The target is a HEAT repeat domain-containing protein from Bacteroidota.

Target sequence: MIHEIRKQLIDLARSKTTWSYSQLNNQLQLNLNFDDPSHRKLIGEWLGDISLHEYEKERPLLSALIIHKGKDKEQGDGFYKLCQDIYNKNWEDLKANKKFEIEKITECFAFWKDNDNYKKFKEDF

Starting nanobody, numbered sequentially along the chain: QLQLVESGGGLVQAGGSMRLSCAASRNTERYVVGWHRQAPGKQRELVAKIVRTFPYYADSVKGRFTISRDNTKNTVYLQMNSLKVEDTAVYYCAAYKIMEEDFYWGQGTQVTVSS

The two are predicted to dock like this:
């Protein structure tokens, strides 16, 4: 499951696309119910584990490409909490900073659009 | 549930070195583990933390302190070199699960740096 999610995030990066959590859930048939707190935690942990793997390899945080849309205002907070762990910045400040969000998304686009990076790292998980 | 026990504190002369240990009651690979310190009359401050293999250091200790993790012993270390009088504080081990905010704290170990 997590390998399939990583593959999809790389494809999003190469096409300069972001998805919502609902789009990820539906397109990959994850069968998550986001009214269930345990399912929200599960998707957050999958995305966080992917980004931590990339960070340890000096690659961009791929989970930046899954953005919150809709009514569940707590969904997506895991990305900023991961950034708090990594960069030691207050996660609420990071969430409020639109420049930070754009920067992290743009880093993914730039890294994975490079065909040499894609060939070299697409299976490095 | 997670219990943290610090050791290794004591008295050291300025310019000296000391290693602190934080023994955890279980594996900490899914935790951010770090060291905080509190000098008399001051607020507790982060000194260093480690996420998986990646350390972070406060500016005041960069280049002098090294945090490391030994997963086979469930232990995190803080190697403190070139100690200064202003490093004098109670040092606390702290941990929380990655992407969470509930801290587990040790009871602390005193580090005293004499001139």
């Amino acid at each position: 499951m997590i390998h399939e999610i990583r593959k999809q995030l790389i494809d999003l990066a190469r096409s300069k696309t972001t998805w919502s959590y609902s789009q990820l859930n539906n397109q990959l048939q994850l069968n998550l119910n986001f009214d269930d707190p345990s399912h929200r935690k599960l998707i957050g942990e999958w995305l966080g584990d992917i980004s931590l793997h990339e960070y340890e390899k000096e690659r961009p945080l791929l989970s930046a490409l899954i953005i919150h849309k809709g009514k569940d205002k707590e969904q997506g907070d895991g990305f900023y909490k991961l950034c708090q762990d990594i960069y030691n910045k207050n996660w609420e400040d990071l969430k409020a900073n639109k420049k930070f969000e754009i920067e992290k998304i743009t880093e993914c686009f730039a890294f994975w659009k490079d065909n040499d990076n894609y060939k070299k790292f697409k299976e490095d998980f | 549930q997670l219990q943290l026990v610090e050791s290794g504190g004591g008295l050291v002369q300025a310019g000296g070195s000391m290693r602190l240990s934080c023994a955890a009651s279980r594996n900490t690979e899914r935790y951010v583990v770090g060291w905080h310190r509190q000098a008399p009359g001051k607020q507790r401050e982060l000194v260093a933390k480690i996420v998986r293999t990646f350390p972070y250091y406060a500016d005041s200790v960069k280049g002098r302190f090294t945090i490391s993790r030994d997963n086979t012993k469930n232990t995190v270390y803080l190697q403190m070199n070139s100690l200064k009088v202003e490093d004098t504080a109670v040092y606390y081990c702290a941990a929380y699960k990655i992407m969470e905010e509930d801290f587990y704290w040790g009871q602390g170990t005193q580090v005293t740096v004499s001139s």

All structures and binding outcomes here are computed predictions, and none has been checked by experiment.

## R30G

Q: What happens when R30, in the binder's CDR1, becomes glycine?

A: R30G is predicted to diminish binding sharply. The arginine forms a salt bridge with target D49, and glycine has no side chain to replace it. The variant cannot be placed reliably on the target, so its contacts are unknown. Losing the charge pair may be to blame, as may a floppier loop. The starting design remains the current lead.

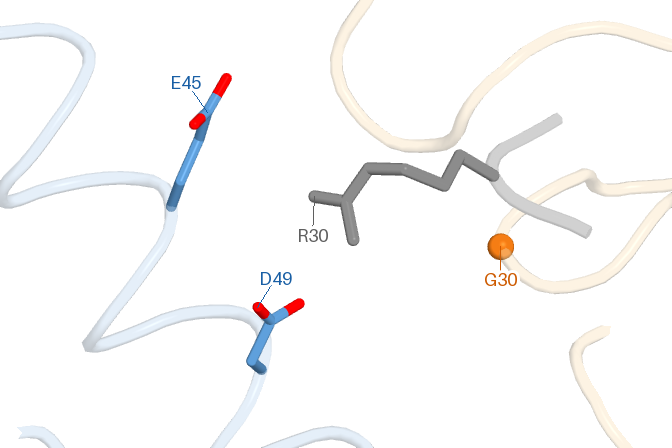
R30G near target E45 and D49, with the old side chain in gray, the new one in orange and target residues in blue. These views use one predicted model apiece and draw its polar contacts as dashes; the text counts only contacts that most of the models share.

## K97E

Q: How does reversing the charge at binder position 97, in CDR3, play out?

A: K97E is predicted to boost binding. The lysine has no lasting contact with the target, whereas glutamate forms a salt bridge with target K41, which also pairs with binder E100. The new carboxylate lies near the like-charged target E45, but a similar close approach between binder E100 and that residue disappears. The added charge pair probably tips the balance. K97E joins the current lead.

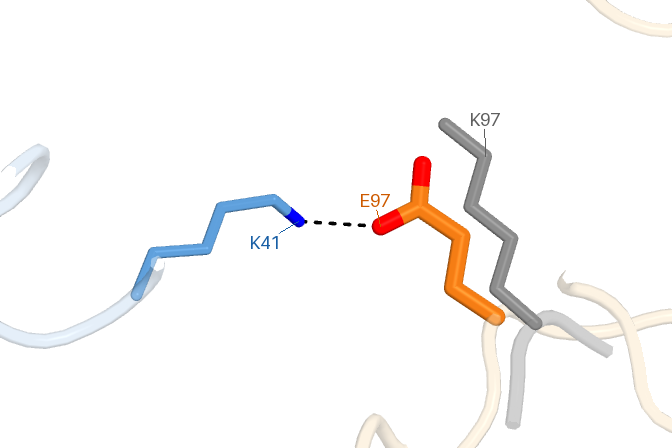
K97E shown with target K41.

## Y96H

Q: What does a smaller ring, histidine, do in place of the binder's Y96 in CDR3?

A: The prediction is that Y96H boosts binding. Tyrosine rests against target D85 and hydrogen bonds to it, while histidine only grazes it. Elsewhere, binder E101 now settles against target K81. A smaller ring might let the loop sit more comfortably, though the contacts do not clearly explain the gain. Y96H is carried forward with K97E.

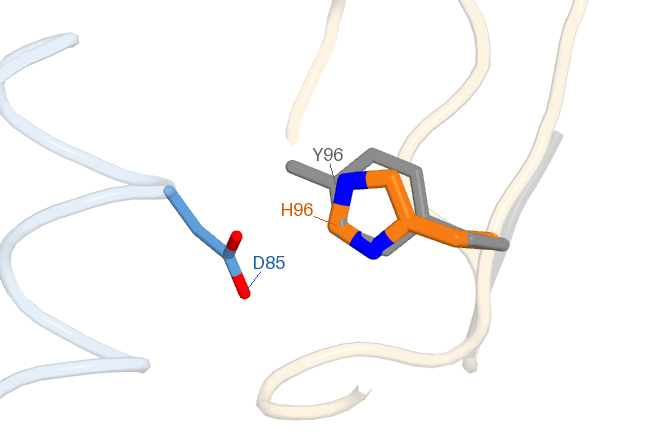
Y96H beside target D85.

## M99P

Q: What if the binder's M99, in CDR3, is replaced by proline?

A: M99P is predicted to diminish binding greatly. Methionine lies across target G48, G78, K81 and L82, and its backbone hydrogen bonds to target D85. Proline keeps only the contacts with G78 and K81. Binder K49 also loses its hydrogen bond to the backbone of target Q84 and its packing against target N88.

Glycines in helices leave room that a long side chain can fill. Proline is short and has no backbone NH to donate, which probably accounts for the losses. New links from binder R30 to target E45 and binder H96 to target D85 do not compensate, and the current lead keeps M99.

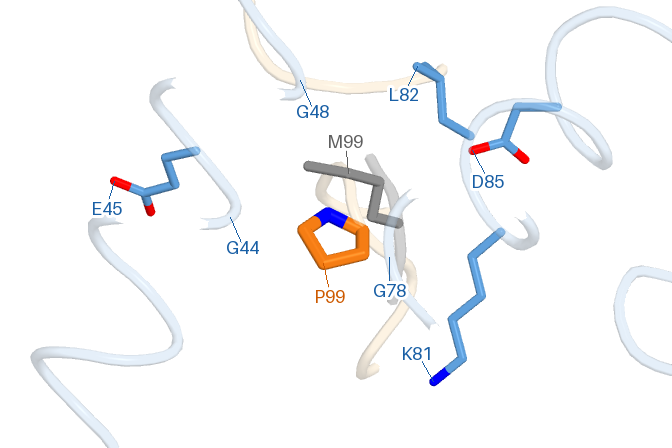
M99P among target G44, E45, G48, G78, K81, L82 and D85.

## Y56T

Q: How does threonine compare with tyrosine at binder position 56, in CDR2?

A: Y56T is expected to diminish binding. Both residues sit against target N88, but only tyrosine hydrogen bonds to it here. Threonine also has a hydroxyl, but holds it much closer to the backbone, presumably out of reach, and offers less surface for packing. Y56 stays.

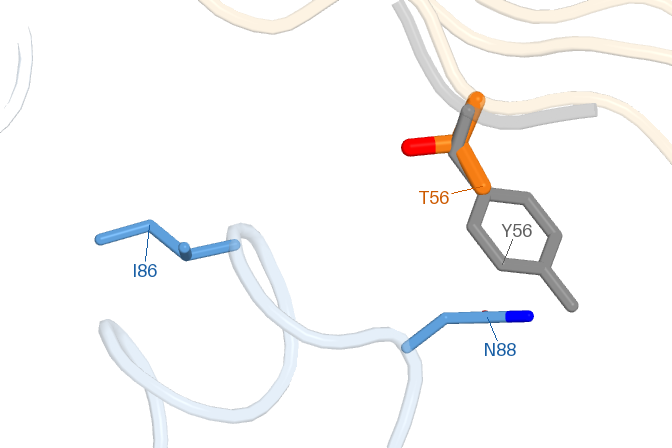
Y56T with target I86 and N88.

## F54V and E101L

Q: What comes of pairing F54V in the binder's CDR2 with E101L in its CDR3?

A: Together, F54V and E101L are predicted to boost binding. Valine touches target Y55 and E56, just as phenylalanine does. Leucine stays against target K81 but gives up glutamate's salt bridge to it, along with the hydrogen bond and packing at target W91. Binder Y56 also loses its hydrogen bond to target N88.

These losses do not explain an improvement. Exposed polar contacts can be worth little because water competes for them, and valine may simply fit more easily, but neither substitution can be credited alone. Both enter the current lead.

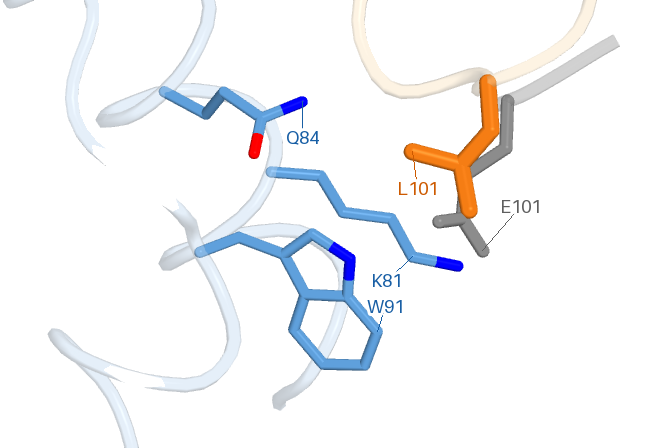
E101L near target K81, Q84 and W91.

## E29I and F103A

Q: What is the effect of E29I in the binder's CDR1 together with F103A in its CDR3?

A: With E29I and F103A, predicted binding is essentially unchanged. Neither position engages the target consistently, before or after, which likely explains why such large changes in chemistry matter so little. A hydrogen bond appears between binder H96 and target D85 without evident benefit. Neither substitution is kept.

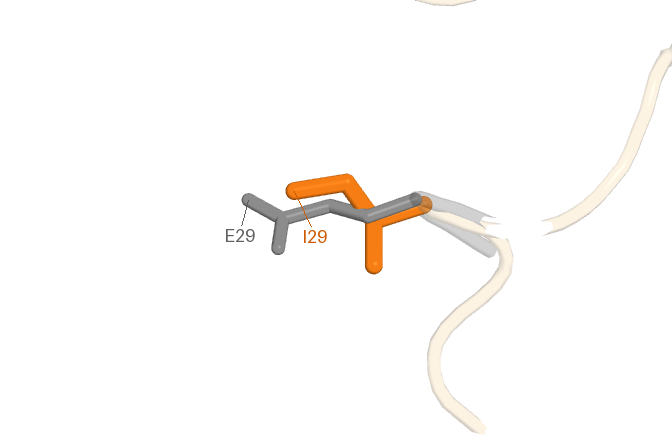
E29I, with no target residue close enough to be drawn.

## M99L

Q: How does another hydrophobic residue, leucine, fare at binder position 99?

A: M99L is predicted to diminish binding. Leucine still meets target G78 and L82, but loses target G48 and K81 and the backbone hydrogen bond to target D85. Binder K49 again gives up its bond to target Q84 and its packing against target N88.

Binder V51, H96 and L101 pick up contacts with target Y55, D85 and W91, respectively, yet these fall short. Shape seems to matter here, with branched leucine unable to follow the path of the slender methionine. The current lead is unchanged.

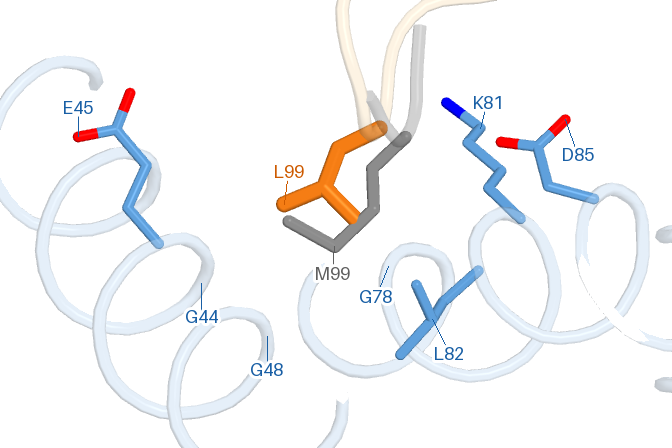
M99L with target G44, E45, G48, G78, K81, L82 and D85.

## R30K and M99H

Q: What happens when the binder takes lysine at position 30 and histidine at position 99?

A: R30K with M99H is predicted to diminish binding by a wide margin. Lysine keeps the positive charge but does not maintain arginine's salt bridge with target D49. Histidine touches target G78 and hydrogen bonds to its backbone, but loses methionine's other contacts, including the backbone bond to target D85. Binder K49 loosens at target Q84 and N88, while binder H96 gains a hydrogen bond to D85.

Either substitution could plausibly do harm, and this variant cannot separate them. Both are discarded.

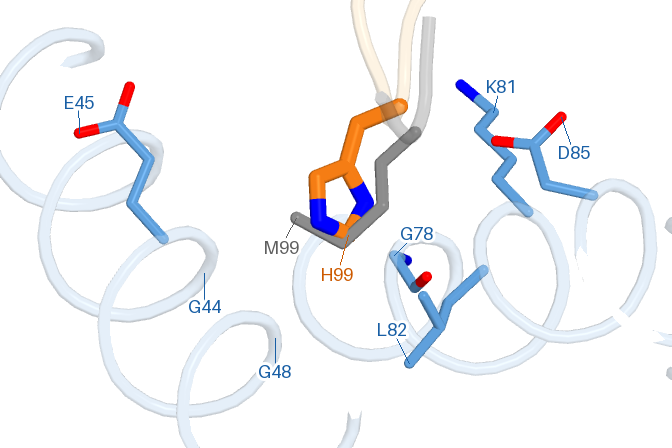
M99H amid target G44, E45, G48, G78, K81, L82 and D85.

## I98G

Q: What follows from removing the side chain of the binder's I98, in CDR3?

A: I98G strongly diminishes predicted binding. Isoleucine makes a hydrophobic contact with target L52, while glycine merely brushes target K81, L82 and D85. The effects spread: binder R52 loses its salt bridge with target E56, binder K49 loses contacts at target Q84 and N88, and binder E97 ends up near the like charge of target E45.

Gains at binder V51 and H96 do not offset this. Isoleucine probably both covers a nonpolar patch and steadies the loop, so glycine would fail on both counts. I98 stays.

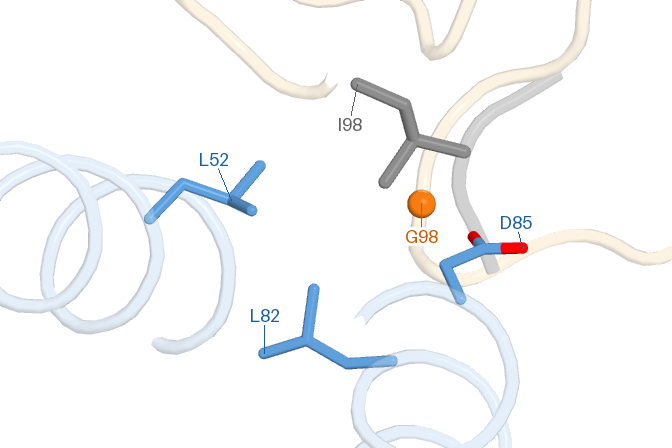
I98G near target L52, L82 and D85.

## L101Q

Q: What does polar glutamine do in place of the binder's L101?

A: L101Q is predicted to leave binding about where it is. Leucine's packing against target K81 gives way to a hydrogen bond with target Q84. The trade appears even, suggesting that this position can use either kind of contact. The current lead retains leucine.

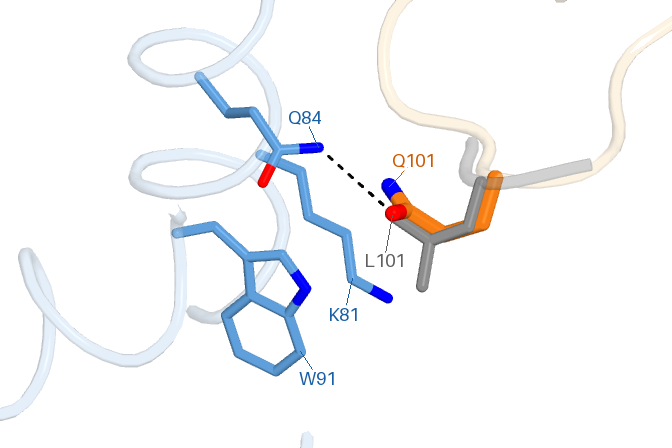
L101Q alongside target K81, Q84 and W91.

## V54Y

Q: How does tyrosine compare with valine at binder position 54?

A: V54Y is predicted to diminish binding. Both side chains lie against target Y55 and E56, so the contacts offer no explanation. Phenylalanine reaches those same partners, which hints that a large ring adds bulk here without finding anything new to hold. V54 is kept.

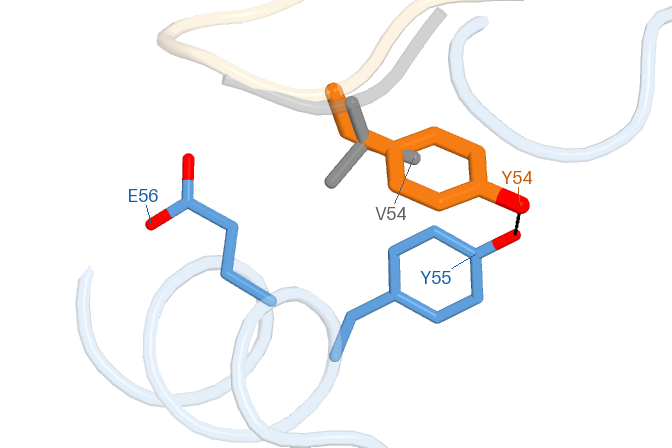
V54Y next to target Y55 and E56.

## M99D

Q: What if binder position 99 carries a negatively charged aspartate?

A: M99D is expected to diminish binding severely. Of methionine's contacts, only the one with target G78 survives. Binder K49 trades contacts at target Q84 and N88 for packing and a salt bridge with target D85. Binder R30 now touches target E45, and binder V54 slips off target E56.

Aspartate is probably too short for this site, and its charge would be costly to shield from water near target L82 and the acidic D85. Methionine remains.

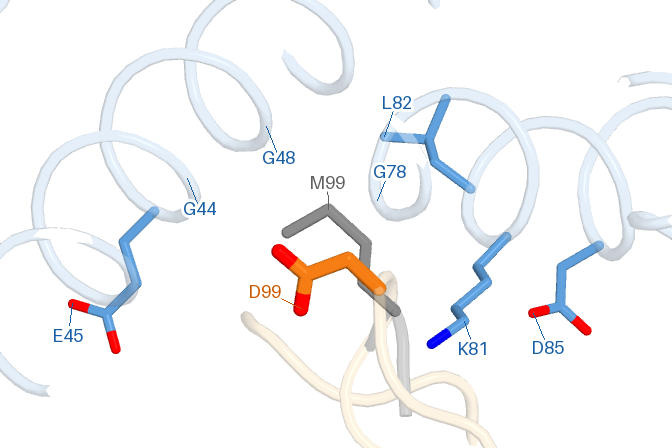
M99D shown with target G44, E45, G48, G78, K81, L82 and D85.

## R52A

Q: What is the result of trimming the binder's R52, in CDR2, to alanine?

A: R52A diminishes binding in the prediction. Alanine still touches target L52 and E56, but cannot form arginine's salt bridge with E56. Binder K49 also loses contacts at target Q84 and N88, while binder H96 gains a hydrogen bond to target D85. Since the local packing partners are unchanged, the missing charge pair is a likely cause. The current lead keeps R52.

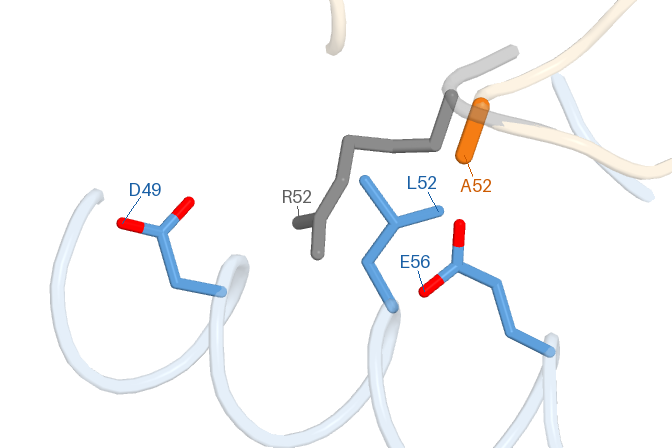
R52A near target D49, L52 and E56.

## M99Q

Q: How does glutamine fare in place of the binder's M99?

A: M99Q is predicted to hold binding roughly steady. Glutamine keeps the packing against target G78 and L82 and the backbone hydrogen bond to target D85. It loses contact with target G48 and K81, but adds hydrogen bonds to the backbones of target G44 and G78.

Glutamine resembles methionine in length and flexibility, and unlike proline, leucine, histidine and aspartate, it preserves the bond to D85. Reach and backbone placement therefore seem to matter more than hydrophobicity alone. With no clear gain, M99 stays.

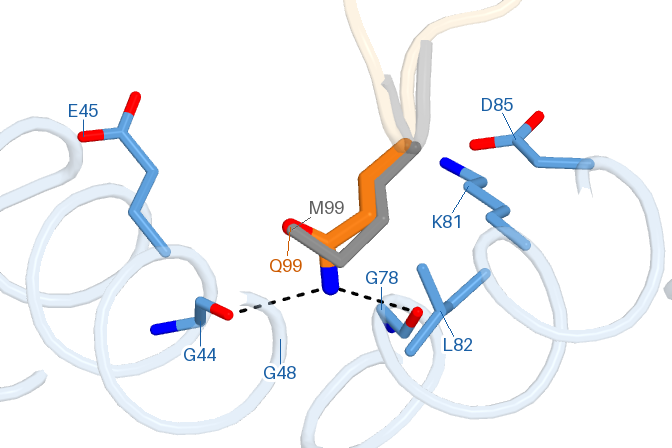
M99Q among target G44, E45, G48, G78, K81, L82 and D85.

## V51Y and I98F

Q: What happens with aromatic rings at binder positions 51, in CDR2, and 98, in CDR3?

A: The combination of V51Y and I98F is predicted to diminish binding. Tyrosine keeps valine's contact with target L52 but loses target D85. Phenylalanine spreads beyond target L52 to G48, L82 and D85. Binder Y56 gains contact with target Y87, but binder T53 loses its backbone hydrogen bond to target E56, and binder M99 lifts off target G78.

The rings may crowd the same patch and displace their neighbors, though neither can be blamed individually. Both substitutions are set aside.

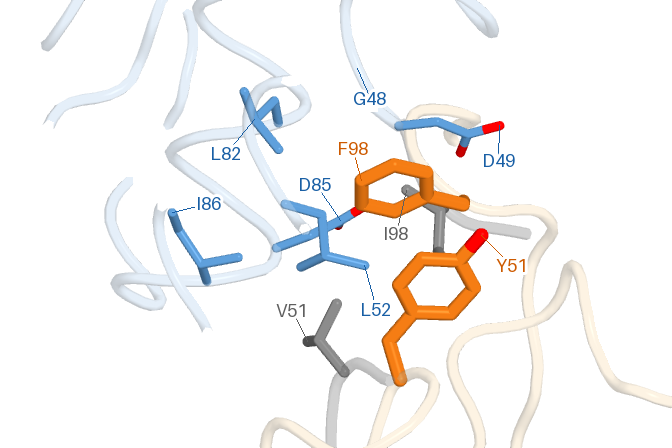
I98F and V51Y with target G48, D49, L52, L82, D85 and I86.

## The final design

The best design overall carries F54V, Y96H, K97E and E101L. It is predicted to bind far better than the starting nanobody, and its interface is modelled with confidence.

Final sequence: QLQLVESGGGLVQAGGSMRLSCAASRNTERYVVGWHRQAPGKQRELVAKIVRTVPYYADSVKGRFTISRDNTKNTVYLQMNSLKVEDTAVYYCAAHEIMELDFYWGQGTQVTVSS

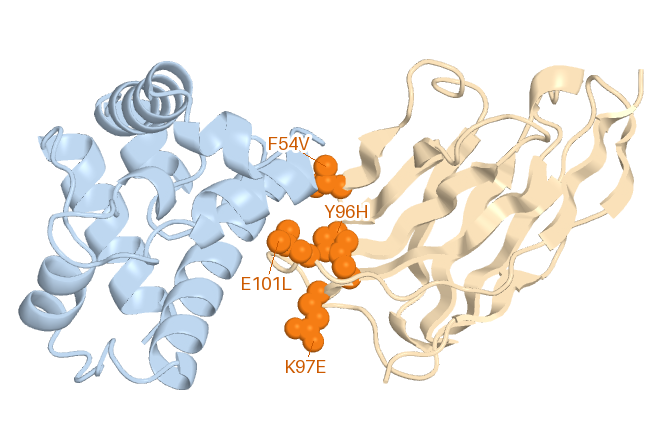
The whole final complex, with the target in pale blue, the binder in pale orange and side chains that differ from the start as orange spheres.

## What this target wants

The predictions favor a binder whose CDR3 fits closely against the target's helices. Binder position 98 does well with a medium-sized hydrophobic side chain, isoleucine, against target L52. Position 99 needs a long, flexible one, methionine or glutamine, that reaches target G78 and L82 while its backbone bonds to target D85.

Around that center, the predictions favor complementary charges: binder R30 with target D49, binder R52 with target E56, and binder E97 and E100 with target K41. Tyrosine is preferred to threonine at binder position 56, histidine to tyrosine at 96, and valine to tyrosine at 54, while 101 accepts leucine or glutamine. Binder K49 loses contacts at target Q84 and N88 in many poorer variants, so these look worth preserving, although K49 itself is never substituted.

The changes to avoid in the binder are glycine at 30 or 98, alanine at 52, and short, rigid or acidic side chains or branched leucine at 99. Aromatic rings at 51 and 98 together are also predicted to diminish binding.